A single lysine stands out among the many acidic side chains at the binding site of this target, an ABM domain-containing protein from Haladaptatus. The site spans helices, loops and strands, and was approached with a 63-residue minibinder built on two helices.

Target sequence: MSEVVLVRQQLRPRKTEKLREWCAELEAREDEVMETLDNERVFTEARFLRSSEDGDFLFTFMEADDIEATKEAVEASEFDIDDDHAEVMDDVLVSGSTELLTPLDYFSNSARM

Starting binder sequence: QSERERERIARRRRILERAIRNLEEELEEAKKNGADPRLILFLEFIIAWLRRLLKRVEEEEQQ

Folding the sequences together gives this model.
Amino acid sequence: MSEVVLVRQQLRPRKTEKLREWCAELEAREDEVMETLDNERVFTEARFLRSSEDGDFLFTFMEADDIEATKEAVEASEFDIDDDHAEVMDDVLVSGSTELLTPLDYFSNSARM
Amino acid sequence: QSERERERIARRRRILERAIRNLEEELEEAKKNGADPRLILFLEFIIAWLRRLLKRVEEEEQQ
Repeated sequence: MSEVVLVRQQLRPRKTEKLREWCAELEAREDEVMETLDNERVFTEARFLRSSEDGDFLFTFMEADDIEATKEAVEASEFDIDDDHAEVMDDVLVSGSTELLTPLDYFSNSARM
Repeated sequence: QSERERERIARRRRILERAIRNLEEELEEAKKNGADPRLILFLEFIIAWLRRLLKRVEEEEQQ
């Protein structure tokens, strides 16, 4: 009973390379990322960049176990990588630009497990 | 040193507080506009995630 969302956010001018570099660092630190996903009960997180003359946009797909339950978490985070991530995103994203794409269907083949 | 670390922590707190404030404004605008409940949940999830990060910064400041 997982929940999935796909959101689009706008990047500030000239911040796309900073985003690319940060995402590459996340891949290099995958073991730390996986620990944070476990703590957040997130099953899948994927980021996509769309570049165009009208600007650059970040698309984020997230599949989580129970988003409602995580809203009430009050325990301190134990992961420095999360702090860095929050700082980067604050710098590269345009505030107020989050748009949800309408989900139509979702299938996850358990054979991958 | 210790003073440099305290300034790093204070800067991190200000960034987190700003991020939370910006997202709370975005959330309120979304609610006012009758946005899809999934968008509301996503924004609330991110805000909650940021508050957990802020909690650690506040604990570090007490030390």

All structures and outcomes described here came from computation, not from measurements of binding.

## Design 1: E26→R

With E26→R, the binder came out far behind the starting design in the prediction. The glutamate, on helix 1, had hydrogen-bonded to the backbone of the target's G96 and T98 and to the T98 side chain. Arginine probably could not accept those bonds, and the complex could not be modelled reliably.

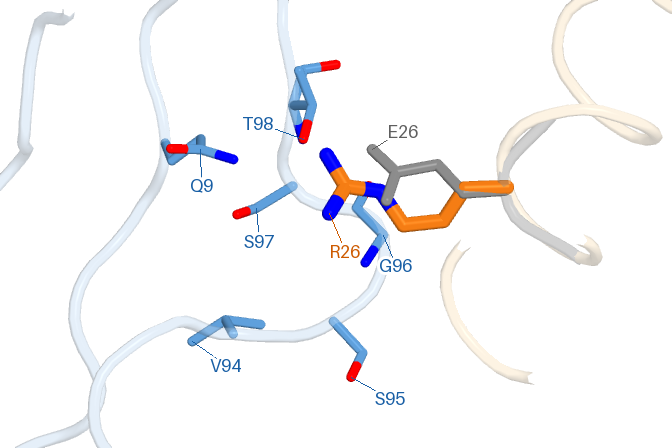
E26→R overlaid on the earlier pose near target G96 and T98, with the old side chain gray, the new one orange and target residues blue. These views use one predicted model apiece and draw its polar contacts as dashes; only those that persist from model to model count as bonds in the text.

## Design 2: R38→L

R38→L was expected to make a much weaker binder than the start. On helix 2, the arginine had rested against the target's L100 and P103. Leucine might seem suited to such nonpolar partners, yet no dependable pose emerged, and the contacts did not explain why.

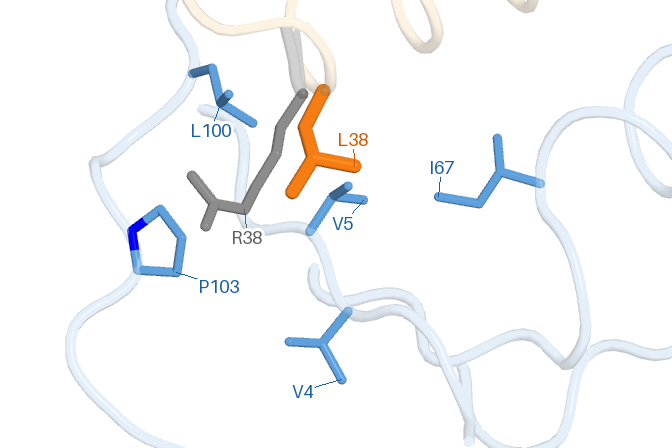
R38→L beside target V5, L100 and P103.

## Design 3: R56→L

The substitution R56→L also fell far behind in the prediction. Late in helix 2, R56 had formed salt bridges with target D80 and D83 and a hydrogen bond to the F79 backbone. Leucine could supply neither, a likely reason why the binder's placement became uncertain.

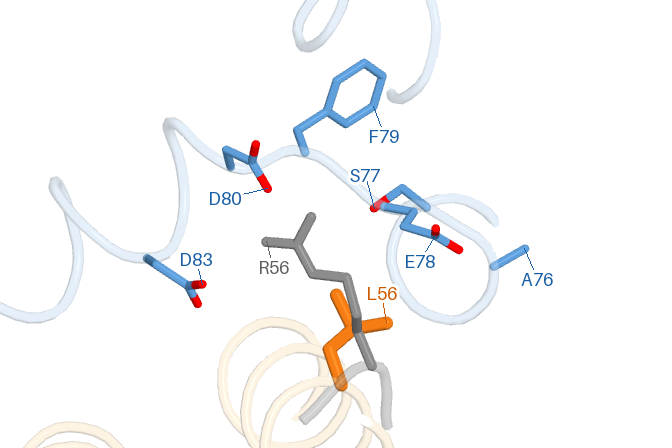
R56→L beside target F79, D80 and D83.

## Design 4: E26→W

A much weaker binder than the start was expected from E26→W. Tryptophan is bulky and lacks the oxygens with which glutamate engaged the target's G96 and T98. The model found no convincing arrangement.

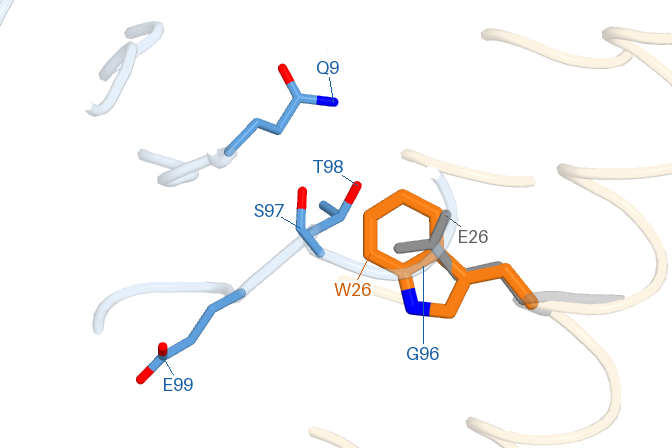
E26→W overlaid on the earlier pose near target G96, S97 and T98.

## Design 5: E26→I

E26→I likewise came out far behind in the prediction, with the pose unresolved. Since basic, aromatic and aliphatic replacements had fared alike, the likeliest cause was their shared loss of glutamate's hydrogen bonds to the target loop.

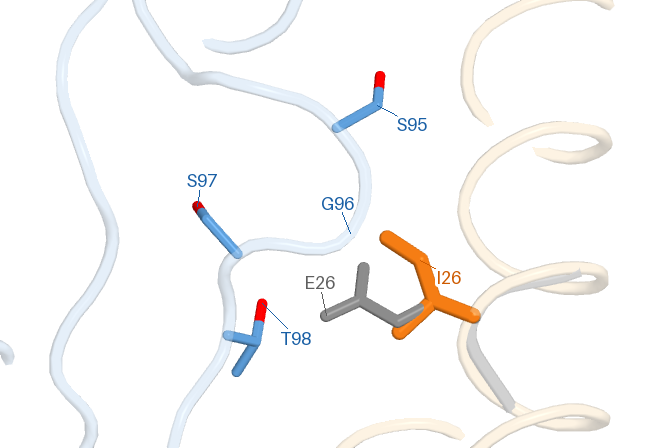
E26→I overlaid on the earlier pose near target S95, G96 and T98.

## Design 6: F42→W

With F42→W, the design was expected to be a stronger binder and became the running best. The phenylalanine, on helix 2, had touched target V7, M62 and T98; tryptophan met V5, V7 and T98. Its larger ring probably covered the nonpolar strand surface better. The binder's L41 also gained contact with target I67, and its R52 a hydrogen bond to the E75 backbone.

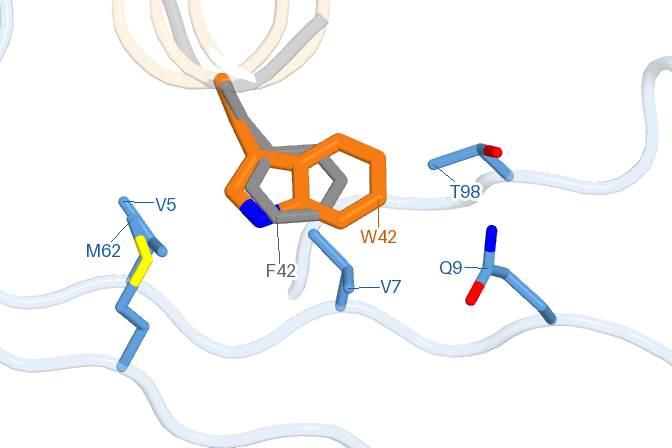
F42→W among target V5, V7, M62 and T98.

## Design 7: R4→A/F45→Y

R4→A/F45→Y came out level with the running best in the prediction and was not kept. Binder position 4 had no lasting target contact before or after. Tyrosine at 45 lay against target M62, I67 and T70 just as phenylalanine had, with no new hydrogen bond, while the binder's R52 lost its bond to E75.

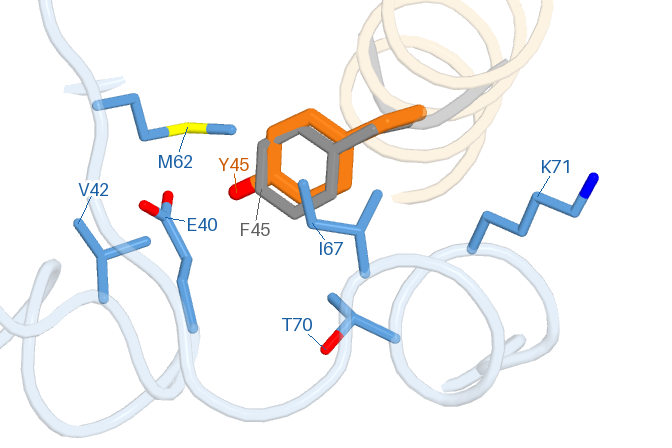
F45→Y beside target M62, I67 and T70.

## Design 8: L16→F

L16→F came out ahead in the prediction and was carried forward alongside W42. Leucine, on helix 1, had only grazed the target's A86, whereas phenylalanine settled against both A86 and D83, plausibly filling a gap between the helices. The binder's W49 also switched its hydrogen bond from target E40 to D82, and R52 from the E75 backbone to that of S77.

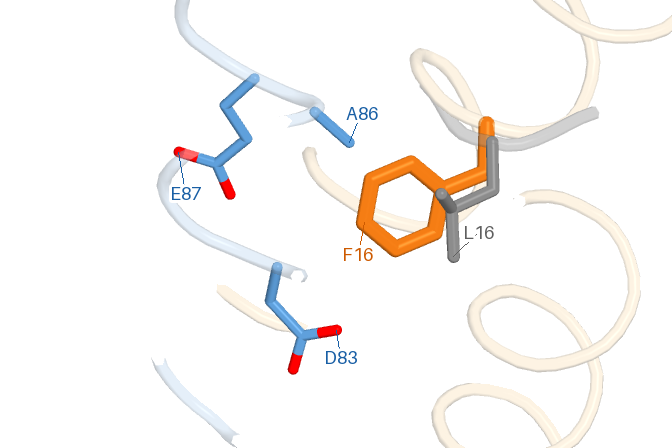
L16→F beside target D83, A86 and E87.

## Design 9: I15→T/R56→Y

The pair I15→T/R56→Y was expected to be a weaker binder than the running best. Threonine preserved isoleucine's contacts with target E87 and D90. Tyrosine still touched target E78 but gave up the salt bridges to D80 and D83 and the bond to F79, and the binder's R52 lost its bridge to E78. Reduced charge pairing was the likelier cause, although neither substitution was tested alone.

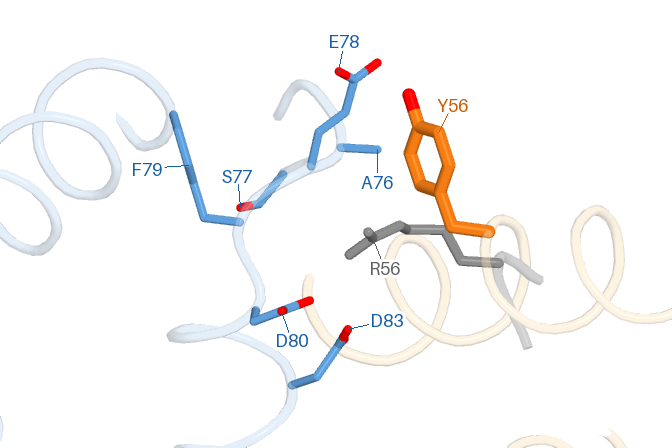
R56→Y beside target E78, F79, D80 and D83.

## Design 10: I15→K/R52→H

In the prediction, I15→K/R52→H trailed the running best by a wide margin and gave no trustworthy pose. The binder's R52 had lain along target V74 to S77 and paired with E78, a role that the shorter, mostly neutral histidine would struggle to fill. Lysine at 15 might have suited target E87 and D90, but its effect could not be separated.

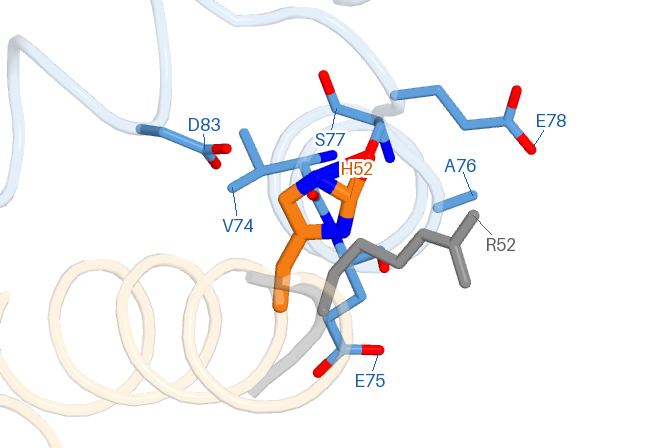
R52→H beside target V74, S77 and E78.

## Design 11: R52→G

On its own, R52→G came out behind in the prediction. Arginine's packing, its hydrogen bond to target S77 and its salt bridge with E78 gave way to a faint touch on E75. A new contact between binder A48 and target K71 evidently did not compensate, and glycine may also have loosened the helix.

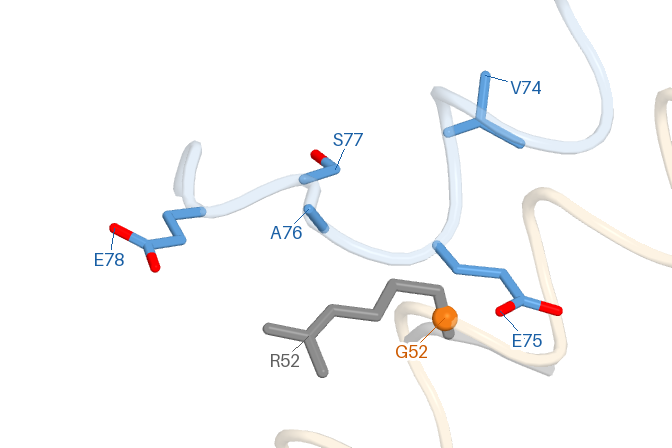
R52→G beside target E75, S77 and E78.

## Design 12: I15→V

I15→V left the expected binding strength about the same and was not adopted. Valine reached target E87 and D90 as isoleucine had, suggesting that the extra carbon contributed little.

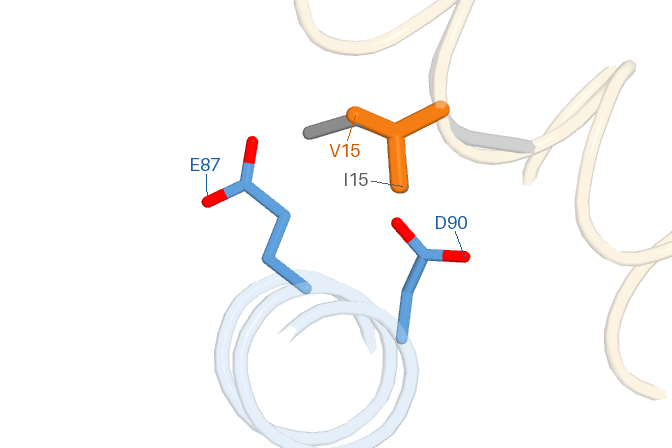
I15→V beside target E87 and D90.

## Design 13: R12→M/D36→T

A far weaker binder was expected from R12→M/D36→T, which could not be placed with confidence. The binder's R12 had bridged to target D83, D84 and E87, while D36, in the loop between the helices, had simply touched L100. Removing the charge facing that acidic cluster seemed the more damaging change, though it was not isolated.

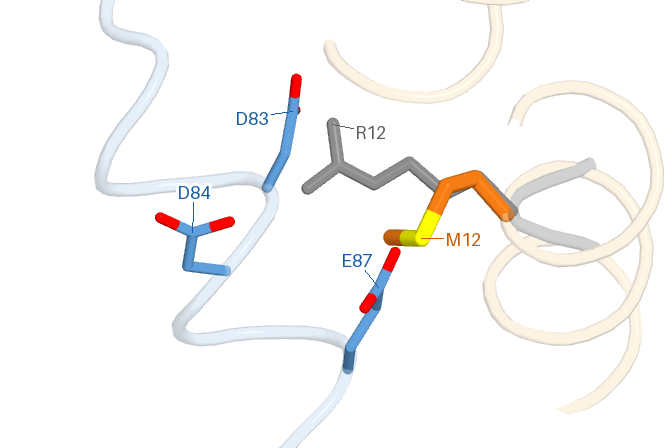
R12→M overlaid on the earlier pose near target D83, D84 and E87.

## Design 14: A19→K/L41→V

A19→K/L41→V finished far behind the running best in the prediction. Lysine leaned on target D90, which alanine had scarcely reached, but formed no salt bridge. Valine kept leucine's contact with target I67 and lost E68. The binder's N22 also let go of S95, and E26 stopped packing against G96, so either substitution may have unsettled the hold on that loop.

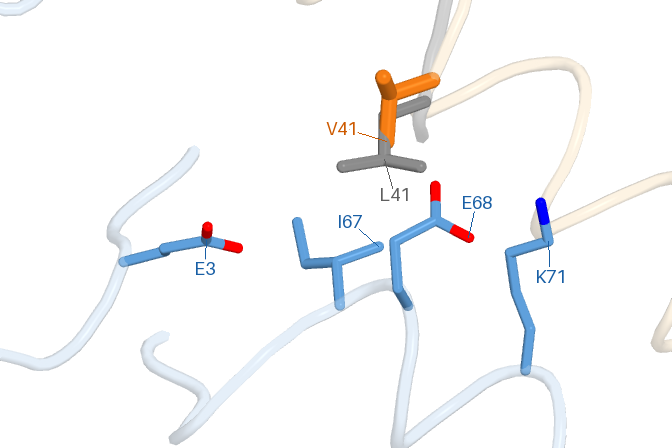
L41→V beside target I67 and E68.

## Design 15: F16→H/L41→F

With F16→H/L41→F, the binder was expected to be much weaker. Histidine traded packing on target D83 and A86 for a hydrogen bond to D83. Phenylalanine at 41 kept I67, left E68 and spread to target E3, M62 and A64, while binder F45 lost K71 and N22 no longer packed against S95. The added contacts may have reflected a displaced binder rather than a better fit.

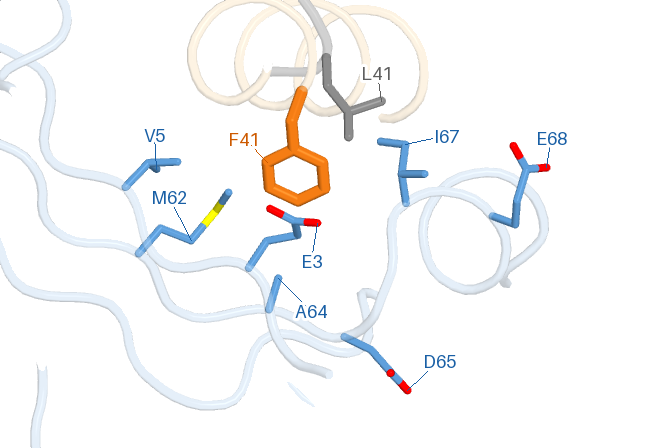
L41→F among target E3, M62, A64 and I67.

## Design 16: A19→M/F45→Y

A19→M/F45→Y came out ahead in the prediction, and both substitutions joined the running best. Methionine extended to target A86 and D90, where alanine had only brushed D90. Tyrosine retained the ring's contacts with target M62, T70, K71 and V74 and added a hydrogen bond to E40. It had lacked that bond in design 7, which showed no gain, so the benefit here could have come from methionine, from tyrosine in its new context, or from both.

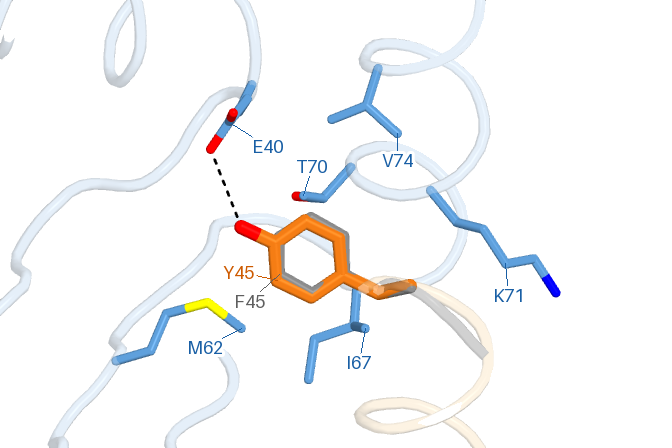
F45→Y among target E40, M62, T70, K71 and V74.

## Design 17: L41→A/R56→K

Compared with the new running best, L41→A/R56→K was expected to be a weaker binder. Alanine lost target E68 and hardly reached I67. Lysine preserved the salt bridges to target D80 and D83, but not arginine's contacts with E78 or its bond to the F79 backbone. Either loss could have accounted for the decline.

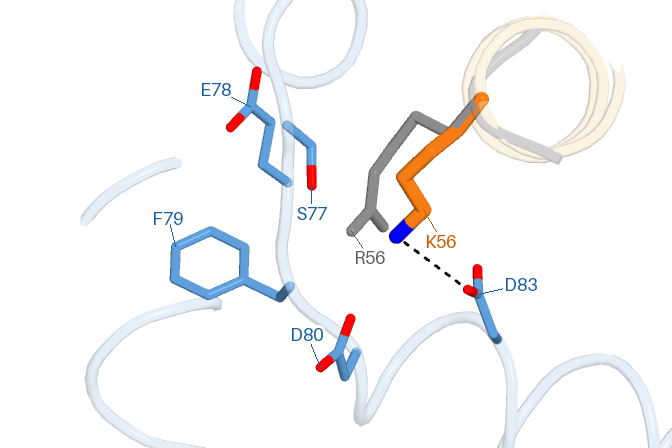
R56→K beside target E78, F79, D80 and D83.

## Design 18: R38→F/L39→H

The prediction put R38→F/L39→H behind the running best. Phenylalanine left the target's L100 and P103 for E3, V5 and I67, while histidine stayed on L100 as leucine had. Binder M19 lost A86, and E26 lost its packing on G96 and its bond to the T98 backbone. These losses perhaps outweighed the new contacts.

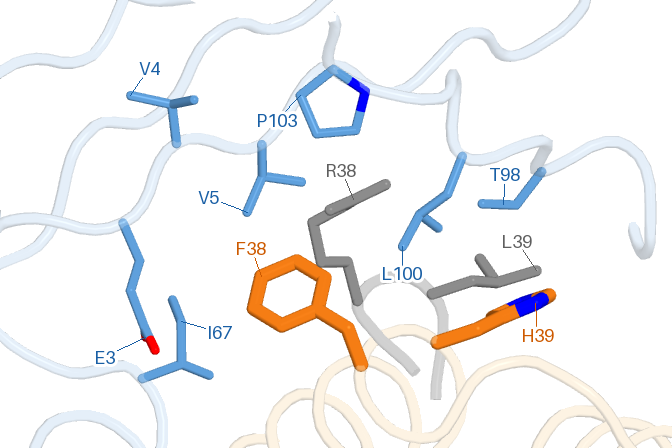
R38→F/L39→H near target V5, I67, L100 and P103.

## Design 19: F16→Y/D36→S

F16→Y/D36→S came out roughly even with the running best in the prediction and was set aside. Tyrosine kept target A86 and exchanged packing on D83 for a hydrogen bond, while serine nearly lost aspartate's contact with L100. The binder's R38 moved from P103 to V5 and the V4 backbone. Gains and losses may have cancelled.

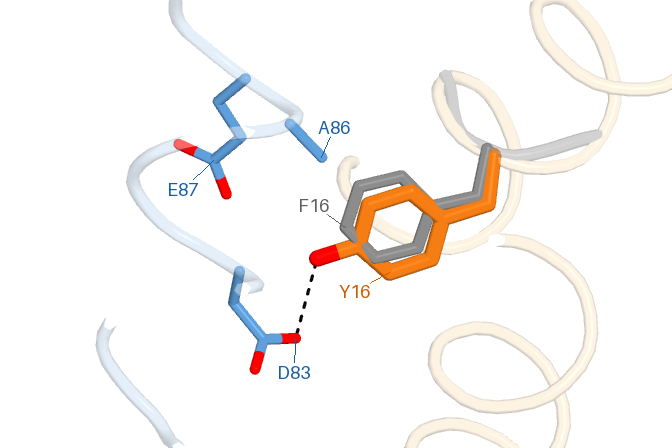
F16→Y beside target D83, A86 and E87.

## The final design

The overall best was design 16, carrying L16→F/A19→M/F42→W/F45→Y. It was expected to be a much stronger binder than the start, and its interface was modelled with confidence.

Final binder sequence: QSERERERIARRRRIFERMIRNLEEELEEAKKNGADPRLILWLEYIIAWLRRLLKRVEEEEQQ

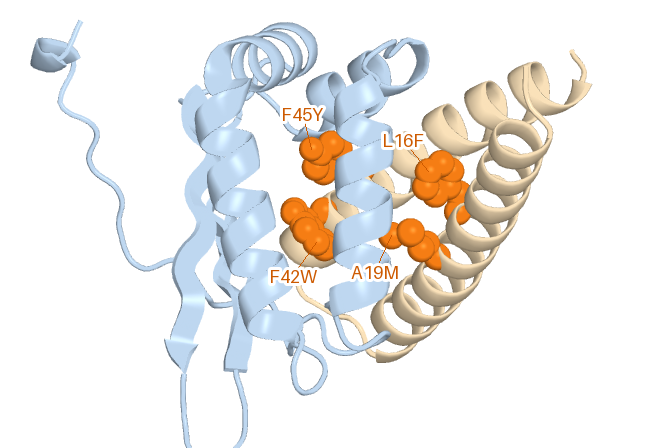
The final complex, with the target pale blue, the binder pale orange and side chains that differ from the start as orange spheres.

## What the target wants from a binder

The predictions favored large nonpolar or aromatic side chains in the middle of the interface. The clearest cases were binder W42 over the target's V5, V7 and M62, and F16 against D83 and A86. M19 and Y45 helped as a pair, and the unchanged W49 sat against target V74, D82, H85 and A86.

Around this core, they favored arginines at binder positions 12, 52 and 56, facing the acidic stretch from E78 to E87, and glutamate at 26 to hydrogen-bond with target T98. R38 and L41 were also best retained, although 41 was only changed alongside other positions. Position 15 tolerated valine, and the pair Y16 and S36 was neutral.

The predictions argued against replacing these charged anchors with nonpolar groups, and against extra contacts that came with a looser hold on the target's S95 to T98 loop.